# Designing a nanobody against an HxsD-like protein

The target was an HxsD-like protein from Lachnospiraceae: MNRMTLQKEIYPKSAIEETIQAFSRIAKIHMEEEKENYYSLTFEQCLADPQRTMDEFGNYVLAETIRAAGGMYD

The starting nanobody, numbered sequentially rather than by an antibody scheme, was: QVQLVESGGGLVQPGGRLRLSCAASGFTDSIIYTQWYRQSPGTERELVAAIFIRSGSADYGDSVKGRFTISRDNAKTTVYLEMNSLKPEDTATYYCSAHTSAGEYWGRGTQVTVSS

Backbone model:
Amino acid sequence: MNRMTLQKEIYPKSAIEETIQAFSRIAKIHMEEEKENYYSLTFEQCLADPQRTMDEFGNYVLAETIRAAGGMYD
Amino acid sequence: QVQLVESGGGLVQPGGRLRLSCAASGFTDSIIYTQWYRQSPGTERELVAAIFIRSGSADYGDSVKGRFTISRDNAKTTVYLEMNSLKPEDTATYYCSAHTSAGEYWGRGTQVTVSS
């Protein structure tokens, strides 16, 4: 199962949703929010290697999270 | 408006080298992932190489691994495919494709011919 988790305390839901949209042509990504402390994302039908895709997704969502935080102080 | 343009194809002898370019223009959404495909007449399109634009993380088809290198420029608007140790079986039309949140885009292709 190609799955990753993102801590709710660290990652805004909006940053995750924007990144899911951006990757929509690269993988089918489903987010589960049931757990108290984290989002769980599953990756299906990845064009590239699934682990590489998940790593790159994490890089993009982190970058979006930082950008949003920076925009808050500007 | 949105455009991908391949260049750098040509005729080369076995053992030779070529560098293909895929230049992107007119994109309003960031390109996330770019692939090179190739196709010979009567065959299915084959993935050659791919790159995640932000990180530069790359992947290659088994038949070209160790011989081809995919990269992008500092502005991240052009993706390159450096092809070394070329073989007759590398003869094909090479296409780049780019993936954004808005869609998948393709170039018109550039011909690579490897022959004595």

All structures and binding effects described here came from computation rather than measurement.

## T100Y + G103W

For T100Y + G103W, the model expected binding to hold. Both CDR3 positions lay at the fringe of the interface, and the large rings only grazed the target, Y100 at A22 and W103 at R25. Binder E104 gained a salt bridge to R25, without net benefit. The starting sequence remained the working design.

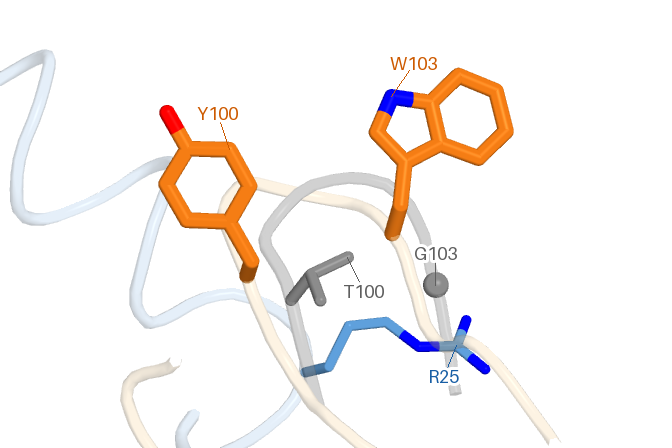
T100Y + G103W beside target R25, with old side chains in gray, new ones in orange and target residues in blue. In every panel, a dashed line is a polar contact in that particular model; the text follows the consensus of the predictions, so the two can differ.

## A58T + T100D

A58T + T100D was predicted to perform like the working design. CDR2 position 58 hydrogen-bonded to target R52 through its backbone, which threonine could do as well as alanine. D100, like the threonine before it, merely brushed target A22 and R25, forming no salt bridge. Neither replacement was kept.

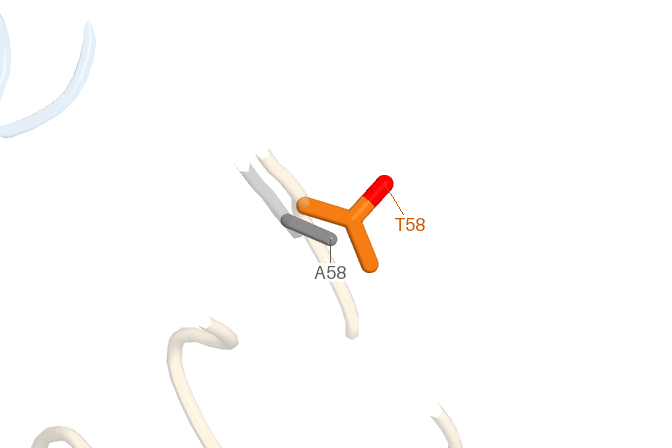
A58T, with no target residue near enough to be drawn.

## I32V + H99Y

I32V + H99Y rendered the binder more potent in the prediction. In CDR1, the smaller valine kept contact with target F23 and exchanged Y60 for A22. In CDR3, tyrosine preserved the histidine's contacts with target I26 and L47 and also reached R25, whose long side chain can lie along an aromatic ring.

Binder A102 and R54 gained backbone hydrogen bonds to target R25 and E56, respectively, and R54 also met A63. The pair probably improved the overall fit, although their contributions could not be separated. Both entered the working design.

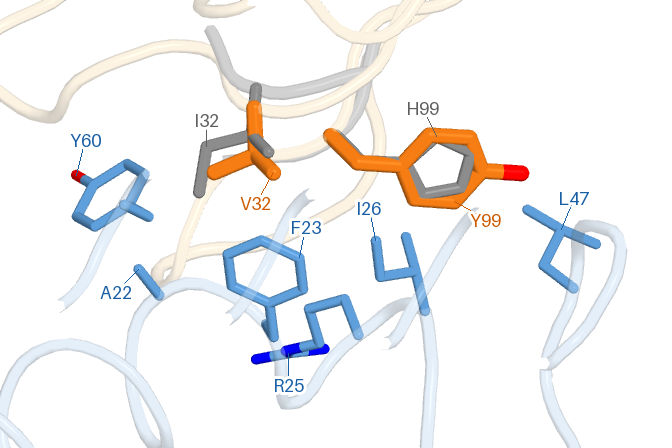
I32V + H99Y among target A22, F23, R25, I26, L47 and Y60.

## R54L + S55H

With R54L + S55H, binding was expected to fall. In CDR2, R54 had rested against target Y60 and A63 and formed a salt bridge with E64. Leucine touched N59 and Y60 but had no charge to offer. H55 traded the serine's side-chain hydrogen bond to target E56 for one to N59. Either loss could have mattered, and the variant was set aside.

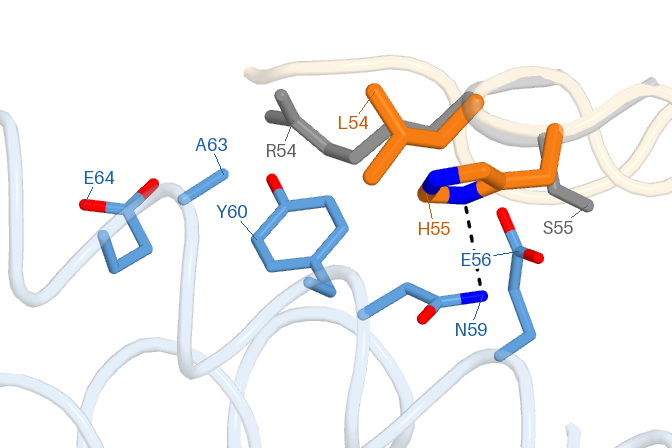
R54L + S55H near target E56, N59, Y60, A63 and E64.

## Y33W + Y99Q

The Y33W + Y99Q variant was predicted to underperform the working design by a wide margin. Both tyrosines had covered the hydrophobic target residues I26 and L47. W33, in CDR1, retained I26 and A48 but lost L47, while the polar Q99 left I26 and L47 to lie against R25 and hydrogen-bond to the backbone of A22. New contacts elsewhere apparently could not repay the uncovering of this patch, and both tyrosines stayed.

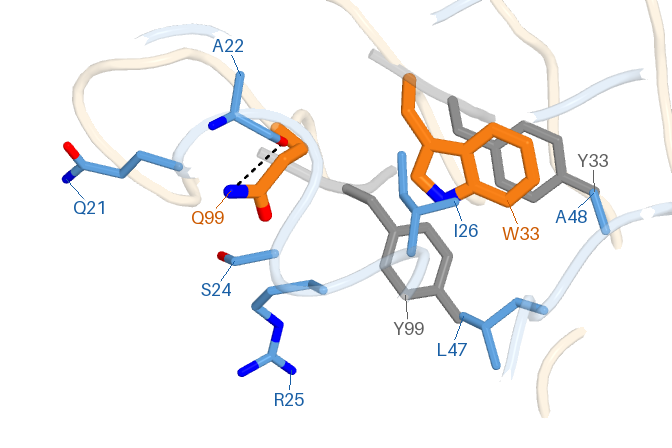
Y33W + Y99Q with target A22, R25, I26, L47 and A48.

## F52Y

F52Y left the binder neither more nor less potent in the model. This CDR2 phenylalanine had touched target A48, R52, T53 and E56, whereas tyrosine kept only E56. Binder S57 gained a hydrogen bond to E56 as binder positions 54 and 55 lost their backbone bonds to it. The contacts alone did not explain why these losses cost so little. F52 was retained.

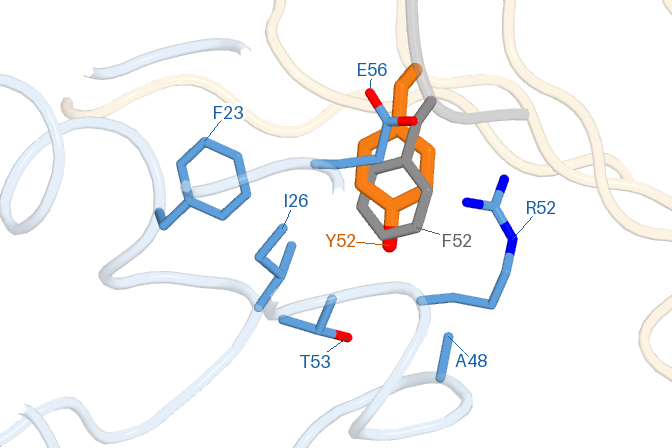
F52Y surrounded by target F23, I26, A48, R52, T53 and E56.

## D59T

For D59T, the model anticipated little change in binding. Aspartate and threonine both lay against target R52. The salt bridge seen here at the start was already absent from the working design, which may explain why the charge was dispensable. The CDR2 aspartate stayed.

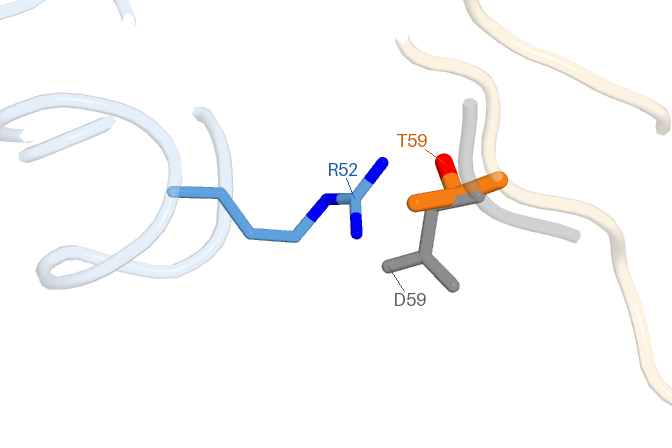
D59T next to target R52.

## Q35W + Y99F

Q35W + Y99F was computed to underperform the working design. Tryptophan made firm contact with target L47, which the CDR1 glutamine had only skimmed, but the binder shifted on the target. F99 kept R25 and lost I26 and L47, and binder Y33 and F52 both left A48. The bulky W35 may have displaced its neighbours, although the missing hydroxyl at 99 could also have contributed. The pair was dropped.

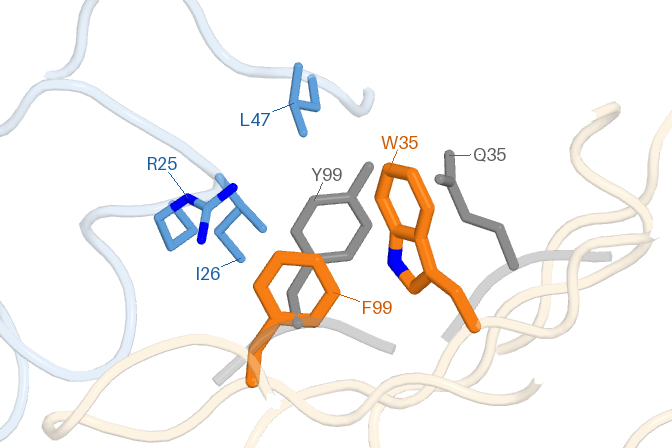
Q35W + Y99F near target R25, I26 and L47.

## F52W + S101G

F52W + S101G made the binder more potent, according to the model. The larger indole ring extended to the hydrophobic target residues F23 and I26 while still touching R52, T53 and E56, and binder V32 also gained I26. In CDR3, S101 had simply leaned on target Q21, whereas glycine formed backbone hydrogen bonds to Q21 and S24.

Fuller hydrophobic burial and a closer backbone approach could each have helped, evidently outweighing the loss of backbone bonds from binder R54 and S55 to target E56. Both replacements were carried forward.

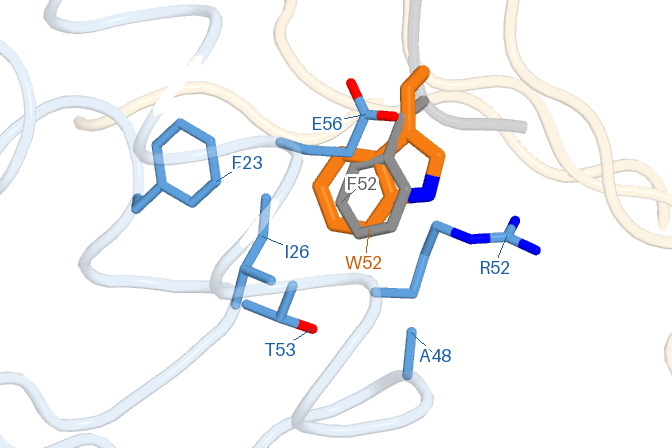
F52W with target F23, I26, A48, R52, T53 and E56.

## G101D

For G101D, predicted binding fell. Aspartate pressed against target Q21 and A22, and the glycine's backbone hydrogen bonds to Q21 and S24 disappeared. Binder S57 also switched its hydrogen bond from target R52 to E56. As with the earlier serine, a side chain here seemed to hold the loop away from the helix. Glycine was kept.

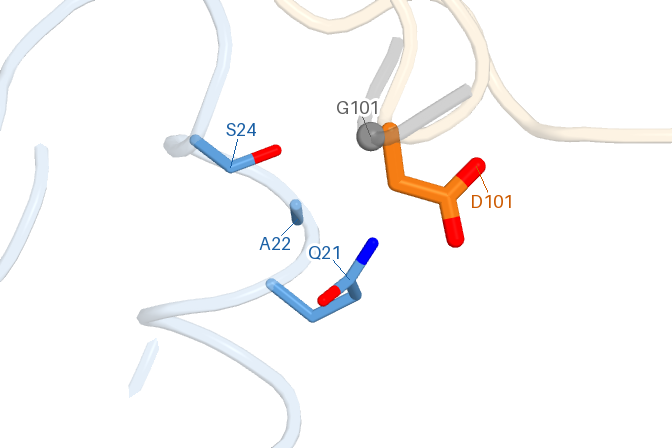
G101D beside target Q21, A22 and S24.

## S57R

S57R was predicted to outperform the working design. The CDR2 serine had hydrogen-bonded to target R52, while the long, positively charged arginine formed a salt bridge with target E56. Binder Y33 lost contact with I26, but the new charge pairing apparently more than compensated. This gain could be assigned to a single replacement, and R57 joined the working design.

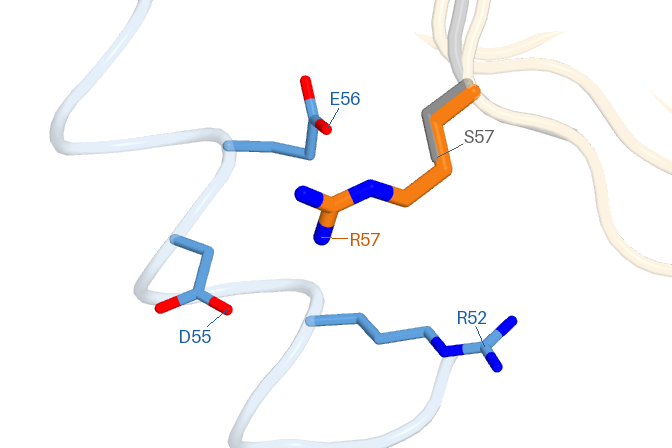
S57R near target R52, D55 and E56.

## R54F + A102S

R54F + A102S lowered the binder's modelled potency. Phenylalanine touched target N59 and A63 but surrendered both Y60 and the salt bridge to E64. S102 preserved the alanine's backbone hydrogen bond to target R25, making position 54 the likelier cause. Neither replacement was adopted.

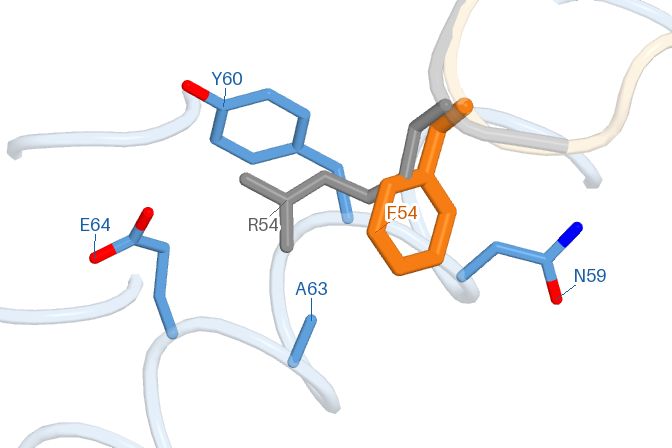
R54F with target N59, Y60, A63 and E64.

## G103E

With G103E, the model expected binding to decline. Glutamate turned the glycine's faint contact with target R25 into a salt bridge, but binder G101 lost its backbone bond to Q21 and W52 lost contact with A48. An exposed ion pair often gains little over interaction with water, and this one seemed to come at the expense of the surrounding fit. G103 remained.

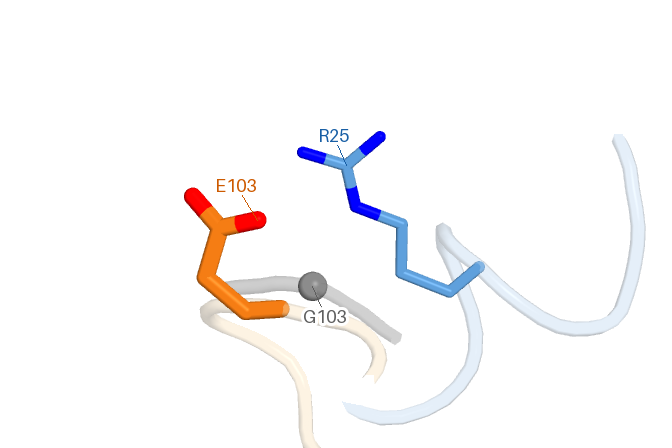
G103E next to target R25.

## S30L + R54Y

The S30L + R54Y variant fell short of the working design in the prediction. S30, in CDR1, had grazed target Y60, and leucine found no lasting contact. Y54 lay against target N59, Y60 and A63 and made a backbone hydrogen bond to E56, while binder V32 gained Y60. These additions apparently could not replace the salt bridge to E64, and the variant was discarded.

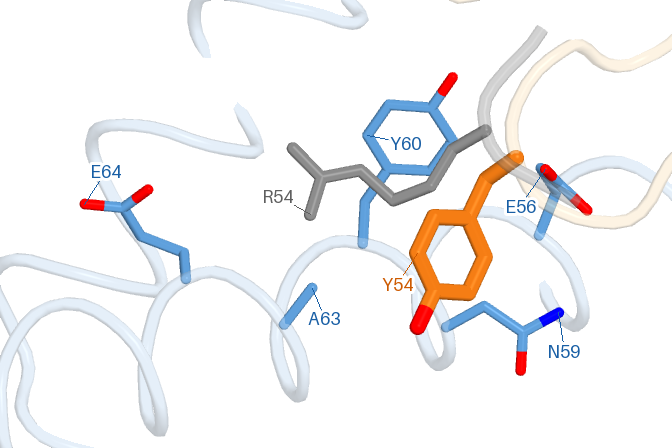
R54Y among target E56, N59, Y60, A63 and E64.

## S30G + Y99K

S30G + Y99K left predicted potency about the same. G30 lost only a marginal touch on target Y60. Lysine gave up L47 but still lay along R25 and I26, presumably using its hydrocarbon stem in place of the ring. Binder Y33 regained I26, while W52 lost A48 and G101 lost a backbone bond to A22. An aromatic residue at 99 was thus not essential in this combination, but the working design was unchanged.

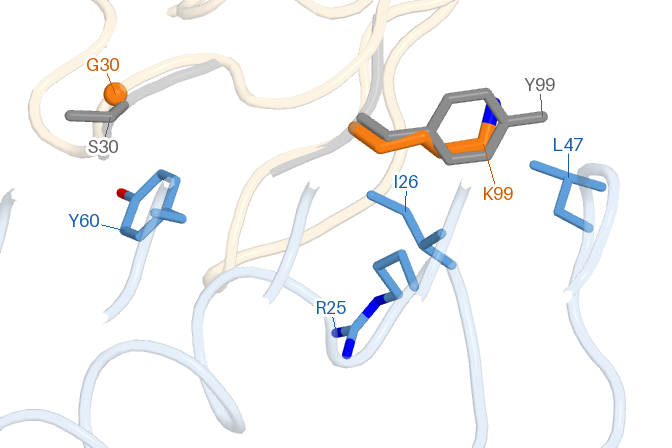
S30G + Y99K with target R25, I26, L47 and Y60.

## Q35I + R54M

For Q35I + R54M, computed binding weakened. Isoleucine came no nearer to engaging target L47 than glutamine had. Methionine, long and flexible like arginine, contacted target N59, Y60 and A63 but could not form the salt bridge with E64. This again suggested that the charge mattered, and the pair was not kept.

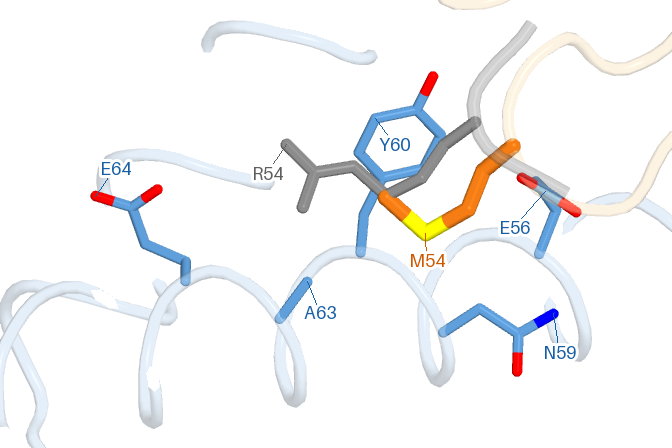
R54M near target E56, N59, Y60, A63 and E64.

## E104T

E104T was expected to perform on a par with the working design. The CDR3 glutamate had no persistent target contact, and threonine only brushed target R25. With little interaction to lose or gain, the position appeared peripheral, and E104 stayed.

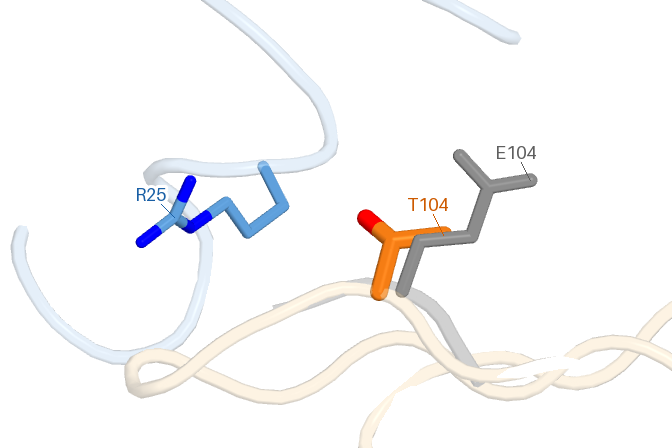
E104T beside target R25.

## A102Y + G103E

A102Y + G103E rendered the binder less potent in the model. Y102 kept the backbone bond to target R25 and added contact with Q21, but E103 now scarcely reached R25. Binder Y33 regained I26, and W52 again lost A48. Because G103E alone had lowered predicted binding, the tyrosine was not necessarily harmful, though it did not rescue the variant. Both were left out.

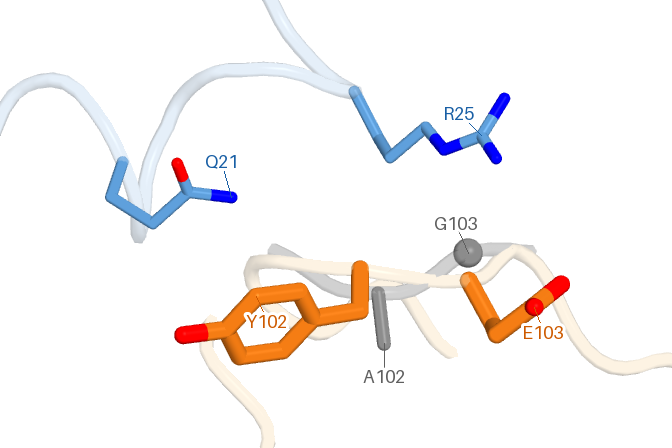
A102Y + G103E near target Q21 and R25.

## S55K + Y99H

For S55K + Y99H, the model expected binding to fall sharply. Lysine abandoned the serine's hydrogen bond to target E56 and lay against N59, forming no salt bridge despite its charge. Returning to histidine at 99 preserved contact with target I26 and L47 but lost R25. Both CDR2 and CDR3 therefore gave up an interaction, and the blame could not be divided. The variant was not adopted.

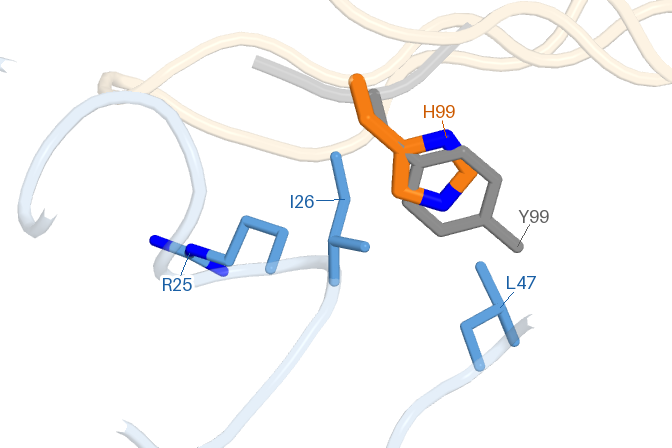
Y99H with target R25, I26 and L47.

## The final design

The best design carried I32V + F52W + S57R + H99Y + S101G. It was predicted to bind far better than the starting nanobody, and its interface was modelled with confidence.

Its sequence was: QVQLVESGGGLVQPGGRLRLSCAASGFTDSIVYTQWYRQSPGTERELVAAIWIRSGRADYGDSVKGRFTISRDNAKTTVYLEMNSLKPEDTATYYCSAYTGAGEYWGRGTQVTVSS

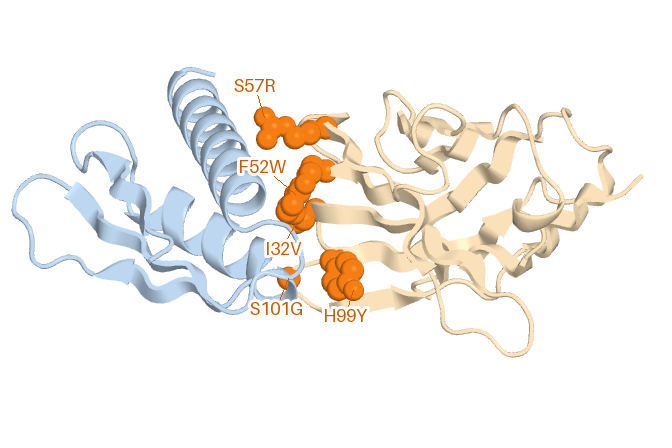
The final complex, with the target in pale blue, the binder in pale orange and the side chains that differ from the start as orange spheres.

## What this target wants from a binder

The predictions favored thorough coverage of the hydrophobic surface around target F23, I26, L47 and A48. The binder supplied it with a compact valine at 32, a broad tryptophan at 52 and tyrosines at 33 and 99. Position 99 appeared to need a side chain able to span target R25 and I26, as tyrosine and lysine did.

Along the target's acidic helix, the favored arrangement paired binder R57 with E56 and binder R54 with E64, while the small S55 hydrogen-bonded to E56. Every variant with an uncharged residue at 54 had weaker predicted binding, although each also carried a second replacement. Binder D59 formed a salt bridge with target R52 in the final model, but threonine had served equally well earlier.

Against target Q21 to R25, the predictions favored a close backbone approach, with glycine at binder position 101 and a backbone hydrogen bond from A102. They argued against acidic side chains at 101 or 103 and, less conclusively, against long or bulky ones at 55 and tryptophan at 33 or 35. The replacements tried at 30, 58, 100 and 104 offered no evident gain.